# Design review: a minibinder for a DUF2470 domain-containing protein

The target is a DUF2470 domain-containing protein from Gemmatimonadota.

Target sequence: MTTETTSALAPADVLAATRDFFLGDDRMVDAWVDTESDTHIAFCTFRGNLSVAAFPDPAGPDGTRIRVTTLREEGIVPRLLAYLALAHARPSNVGP

Starting binder sequence: SMAEKTIAILQKIFTALNKLVNKVEAAYDEEPSEELKEQIETIDAILEVLEVIYLAAEEEIKN

Co-folded model of the target and the binder:
Amino acid sequence: MTTETTSALAPADVLAATRDFFLGDDRMVDAWVDTESDTHIAFCTFRGNLSVAAFPDPAGPDGTRIRVTTLREEGIVPRLLAYLALAHARPSNVGP
Amino acid sequence: SMAEKTIAILQKIFTALNKLVNKVEAAYDEEPSEELKEQIETIDAILEVLEVIYLAAEEEIKN
């Protein structure tokens, strides 16, 4: 399953928010990082995987395009996208 | 601890099996067969057992 959406967050901030979604204290599923780079982060779960790619899309409506690809974690995708949408409405982290 | 080592090993195993099941499911989508379906079902059964072991190890760390 592949889903695309857009965001006003910079690509690096999309990836950081994705990391917080999967590894934070309120996480919905046990997950761990498989691979990551400047443009993507991929997680493994008990049953499958989910990866998020974020890249500049200056011709698009918000400036960043997000591509979510998953095997067997299709149910969590709407929750991830909602989390990312709320992330752009919050102040950025202050500390290092 | 032994529980933390168990979790680290299981994460590597889950990662490898997830990559394998991705390849088998992609092959099944291109050309369905009974053999590929049985491979997917076998991998799923293994993942269920490993999940139980992982959750038990994770509970050990909490206690």

All structures and binding effects described here are predicted by computation, not measured in a laboratory.

## Trial 1: L47K and E51H

Together, L47K and E51H are predicted to leave the binder holding the target more tightly. On helix 2, binder L47 only grazes the target, whereas K47 hydrogen-bonds to the loop backbone at target F46 and R47 and rests against R47, despite approaching the positive target R72. Binder H51 keeps the glutamate's contact with target F46 but gives up its salt bridge to target R47.

The new backbone bonds may outweigh that loss and some lost packing by binder Y54 and L55, though neither substitution is tested alone. This variant becomes the incumbent.

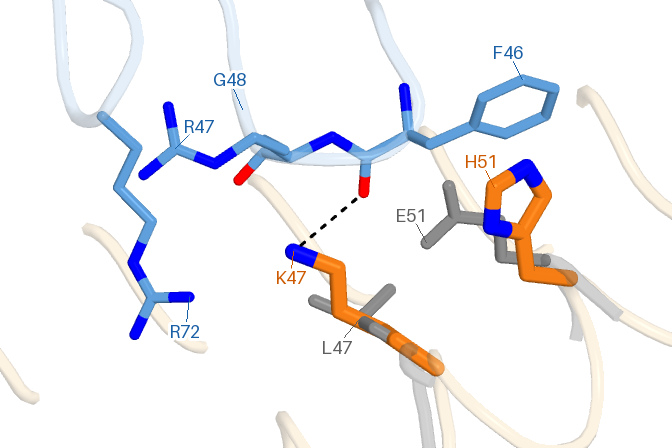
L47K and E51H beside target F46, R47, G48 and R72, with old side chains in gray, new ones in orange and target residues in blue. In every panel, a dashed line is a polar contact in that particular model; the text counts only contacts that most of the models share.

## Trial 2: K47F and H51M

For the K47F and H51M variant, predicted affinity falls sharply relative to the incumbent. No reliable bound arrangement emerges, so the new contacts are unknown. Losing the lysine's hydrogen bonds to the target loop is a plausible cause, but H51M may contribute. The incumbent stays.

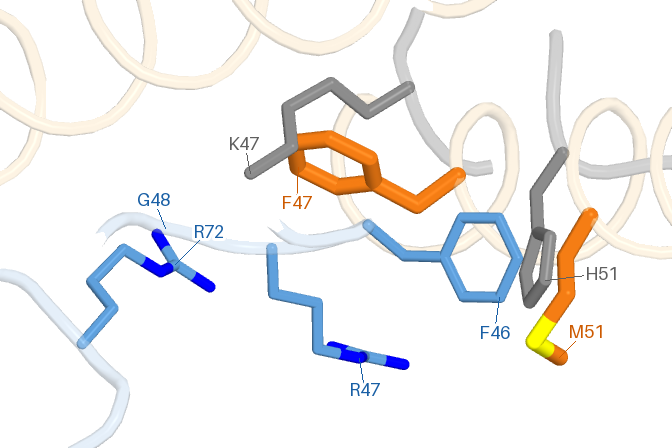
K47F and H51M, shown with target F46, R47, G48 and R72.

## Trial 3: E58R

With E58R, computed affinity for the target improves. Binder E58, late in helix 2, sits near the similarly negative target D30. Arginine forms a salt bridge there, although it also approaches the positive target R27, and binder Y54 leaves target F46 to hydrogen-bond with D30. Relief of the repulsion with D30 may explain the gain. E58R is carried forward.

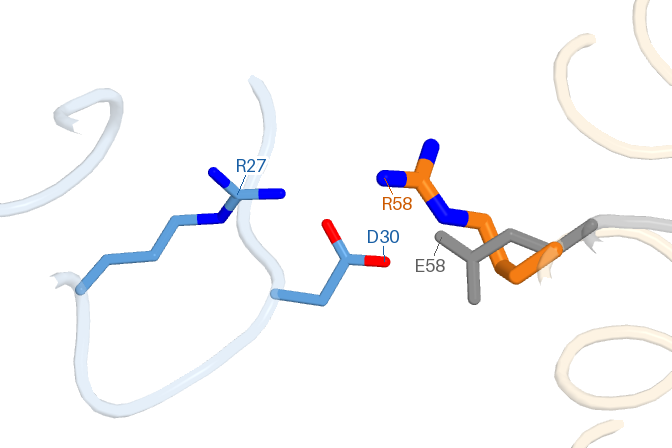
E58R, shown with target R27 and D30.

## Trial 4: F14W, E48R and H51F

The expected effect of F14W, E48R and H51F on affinity is strongly detrimental. In the incumbent, F14 on helix 1 lies against target W32 and F46, H51 also meets F46, and E48 has no lasting target contact. The variant cannot be placed with confidence. Larger rings might crowd target F46, but no single substitution can be blamed, and none is kept.

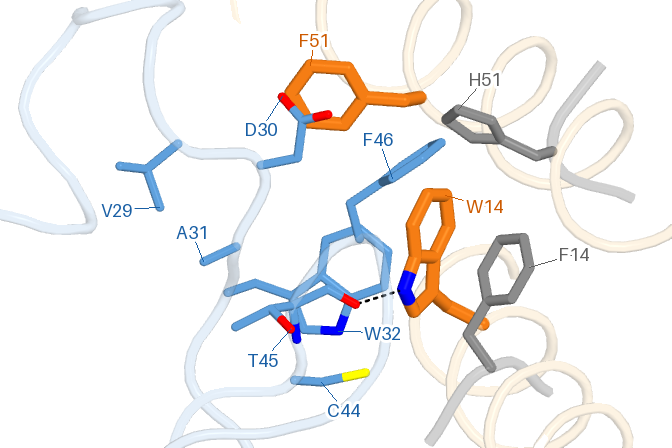
F14W and H51F, with target residues including D30, W32, C44 and F46.

## Trial 5: N22L and Y54R

N22L with Y54R probably leaves the binder attached less tightly, according to the prediction. Binder position 22, on helix 1, touches target L71 with either side chain. On helix 2, R54 replaces the tyrosine's hydrogen bond and packing at target D30 with a salt bridge, and reaches target W32. These reasonable-looking contacts do not explain the decline. The incumbent stands.

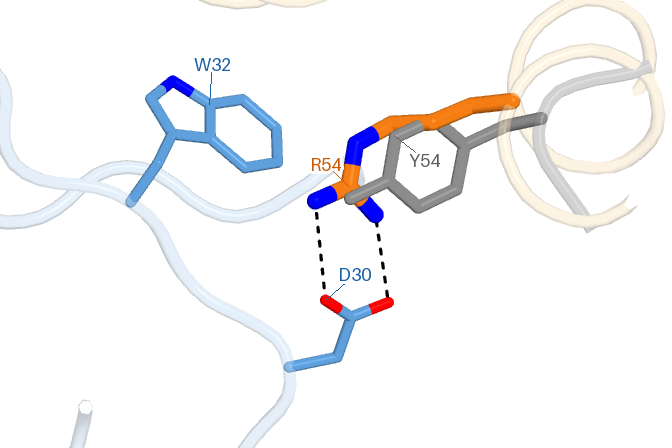
Y54R, shown with target D30 and W32.

## Trial 6: T15V, N18L and V21H

For the variant carrying T15V, N18L and V21H, modelled affinity drops far below the incumbent's. Along helix 1, binder T15 hydrogen-bonds to target W32, N18 bonds to the backbone of target T45 and G48, and V21 leans on target R72. The variant has no dependable binding pose. Valine and leucine side chains cannot make those hydrogen bonds, which suggests a cause without isolating one. All three substitutions are dropped.

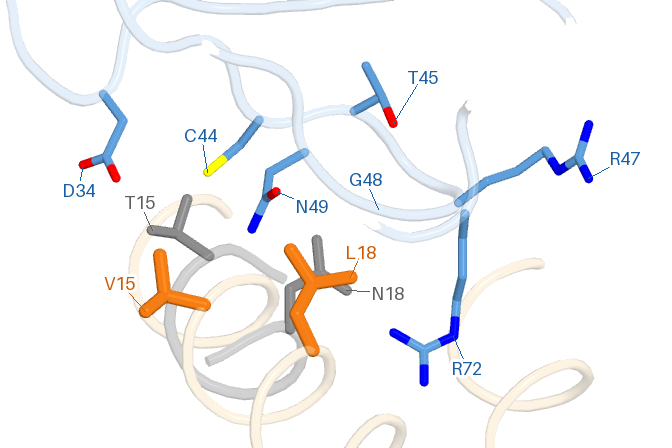
N18L and T15V, with target residues including D34, C44, T45 and G48.

## Trial 7: F14I, H51M and R58W

With F14I, H51M and R58W, predicted affinity worsens greatly. Binder I14 still meets target W32 and F46, M51 still meets F46, and Y54 regains contact with that ring. Binder W58, however, only brushes target D30, where arginine makes a salt bridge. That is the most visible loss, but a poorer fit at 14 or 51 could matter as much. The incumbent is unchanged.

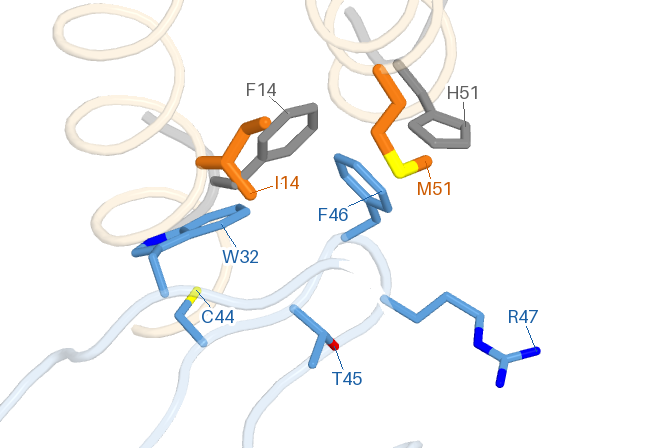
F14I and H51M, shown with target W32, C44, T45, F46 and R47.

## Trial 8: I40R

The computed effect of I40R on affinity is severely detrimental. Binder I40, on helix 2, makes only glancing contact with target R72. Arginine puts a positive charge beside that residue, and the salt bridge from binder D44 to R72 disappears. Binder K47 is no longer near R72 either, suggesting that repulsion displaces the target side chain. I40 stays.

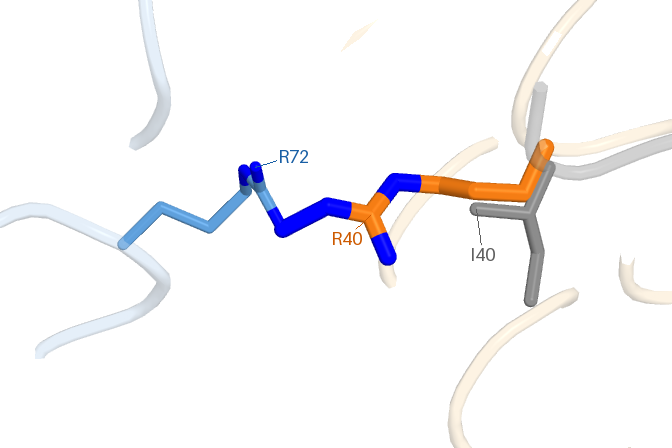
I40R, shown with target R72.

## Trial 9: T15V

T15V alone is predicted to leave the binder gripping the target much less tightly. Valine keeps the contact with target C44 and adds one with target D34, but loses the hydrogen bond to target W32. Because valine is nearly threonine's shape, with a methyl in place of the hydroxyl, the result points to that hydroxyl as important against these target strands. T15 is retained.

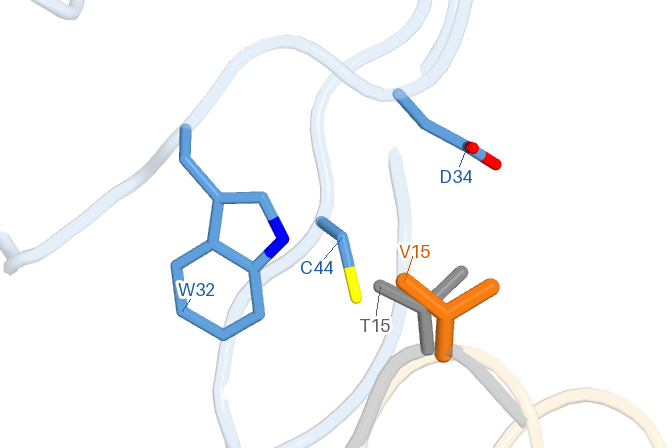
T15V, shown with target W32, D34 and C44.

## Trial 10: F14R

For the F14R variant, expected affinity falls steeply against the incumbent. Binder F14 sits against the rings of target W32 and F46, and with arginine there no trustworthy complex is obtained. The likely inference is that this aromatic patch accommodates a charged side chain poorly. The substitution is discarded.

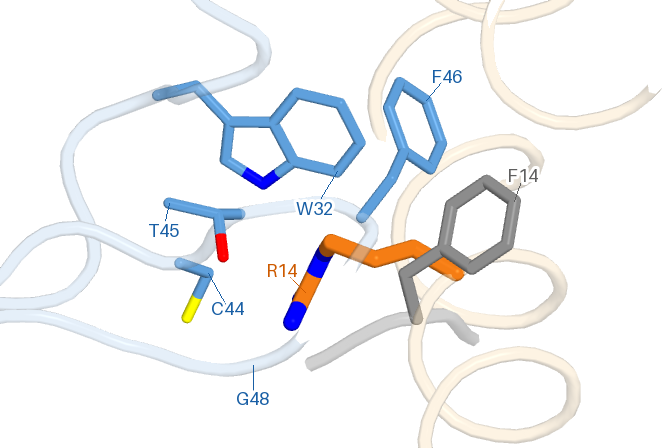
F14R, shown with target W32, C44, T45, F46 and G48.

## Trial 11: K5R, Q11E and F14V

With K5R, Q11E and F14V, all on helix 1, modelled affinity improves. Binder position 5 has no persistent target contact before or after. E11 stays against target W32 without the glutamine's backbone hydrogen bond, and V14 still touches target W32 and F46.

Helix 2 also responds: binder K47 and Y54 now pack against target F46, and H51 hydrogen-bonds to target D30, while the Y54 hydrogen bond and R58 salt bridge to D30 are lost. Valine may let helix 2 settle differently around F46, but the credit cannot be divided. All three substitutions enter the incumbent.

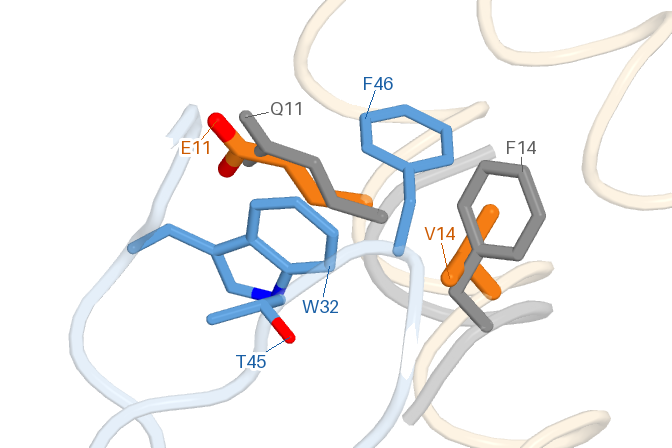
F14V and Q11E, shown with target W32, T45 and F46.

## Trial 12: V24A

The predicted effect of V24A on affinity is beneficial. Neither side chain at this helix 1 position steadily touches the target, but nearby binder N22 gains a hydrogen bond to target N49. The benefit is presumably indirect, perhaps through a small adjustment in helix packing. V24A is carried forward.

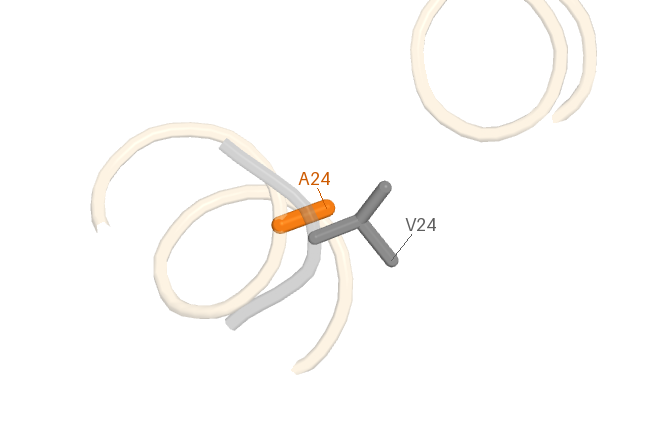
V24A, with no target residue close enough to be drawn.

## Trial 13: R58D

R58D is expected to leave the binder holding the target about as tightly. In the incumbent, R58 lies near the positive target R27 and no longer pairs with target D30. Aspartate makes a salt bridge with R27, yet brings no clear gain, possibly because water competes for both charges. The incumbent keeps R58.

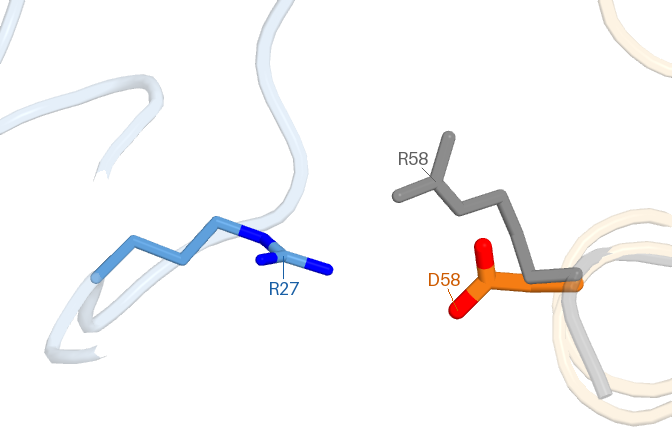
R58D, shown with target R27.

## Trial 14: E11D

For the E11D variant, computed affinity falls far below the incumbent's. The shorter acid still lies against target W32 and even hydrogen-bonds to it, while binder N22 loses its bond to target N49. Helix 1 may shift to accommodate the shorter reach, but the contacts do not account for so large a drop. E11 stays.

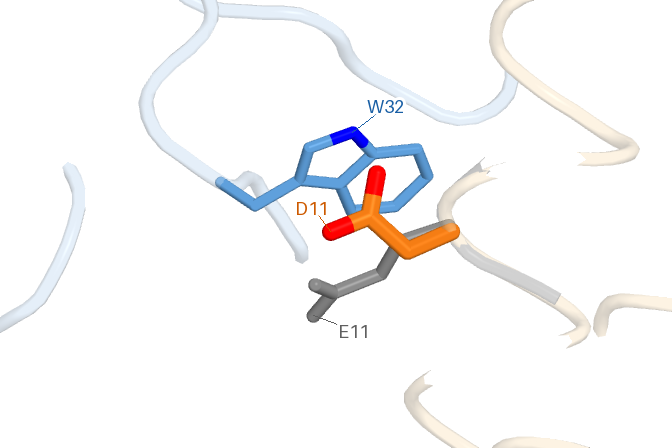
E11D, shown with target W32.

## Trial 15: E25D

With E25D, predicted affinity is roughly maintained. Either acid at this helix 1 position forms a salt bridge with target R72, so charge appears to matter more than length here. Binder E11 gains a backbone hydrogen bond with target W32, to no evident advantage. The incumbent keeps E25.

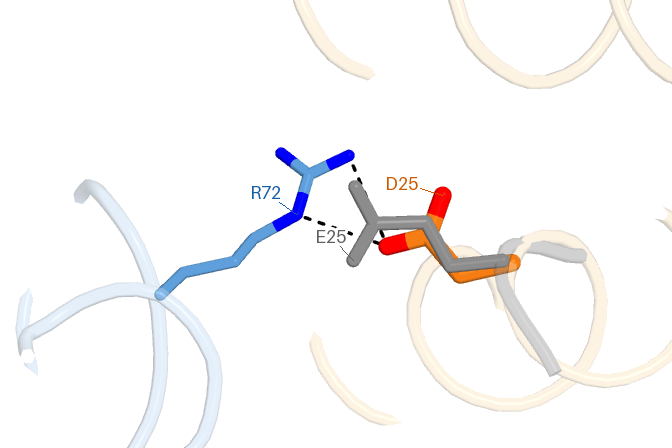
E25D, shown with target R72.

## Trial 16: E11Q, V14F and H51E

The modelled effect of E11Q, V14F and H51E on affinity is heavily detrimental. These restored starting residues keep their packing against target W32 and F46, and binder L55 regains contact with F46. However, binder position 51 loses its hydrogen bond to target D30 without recovering the original salt bridge to target R47. Binder N22 also loses its bond to target N49, and K47 its packing against F46. These losses may act together, and the incumbent stands.

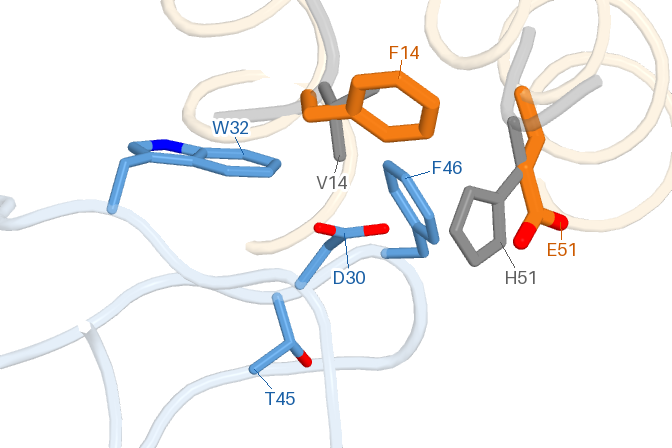
V14F and H51E, shown with target D30, W32, T45 and F46.

## The final design and what the target wants

The best design comes from trial 12 and carries K5R, Q11E, F14V, V24A, L47K, E51H and E58R. It is predicted to bind far better than the starting binder, with a confidently modelled interface.

Final binder sequence: SMAERTIAILEKIVTALNKLVNKAEAAYDEEPSEELKEQIETIDAIKEVLHVIYLAAREEIKN

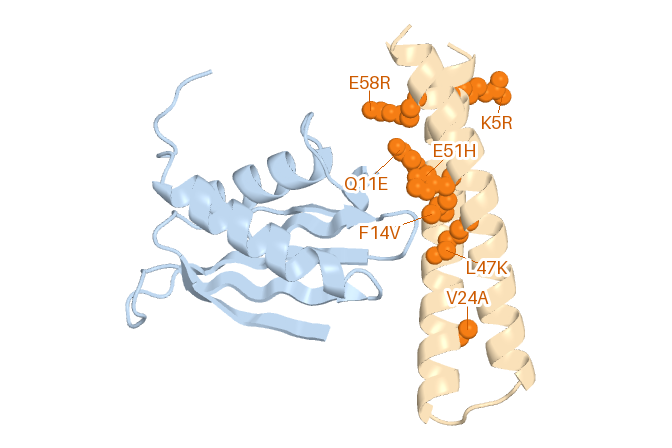
The final complex, with the target in pale blue, the binder in pale orange and side chains that differ from the start as orange spheres.

On helix 1, the predictions favor glutamate at 11 and nonpolar valine at 14 as a combination against target W32, with V14 also meeting target F46. Threonine at 15, whose hydroxyl bonds to W32, has direct support from a single substitution. Binder N18 and N22 bond to the target's loop backbone and N49, respectively, though neither is tested alone.

On helix 2, they favor lysine at 47 with histidine at 51, which combine packing against target F46 with hydrogen bonds to the loop backbone and target D30. Binder Y54 lies against both F46 and D30. Target R72 is met by binder V21 and the acids at 25 and 44, with either acid serving at 25. Position 58 accepts arginine or aspartate in the final design.

The predictions argue against arginine at binder positions 14 or 40, removing the hydroxyl at 15, and shortening the acid at 11. Combinations that put hydrophobic residues at 18, 22, 47 or 51 also fare poorly. Overall, they favor a nonpolar contact with the target's aromatic rings, surrounded by side chains that can hydrogen-bond, with acids facing target R72.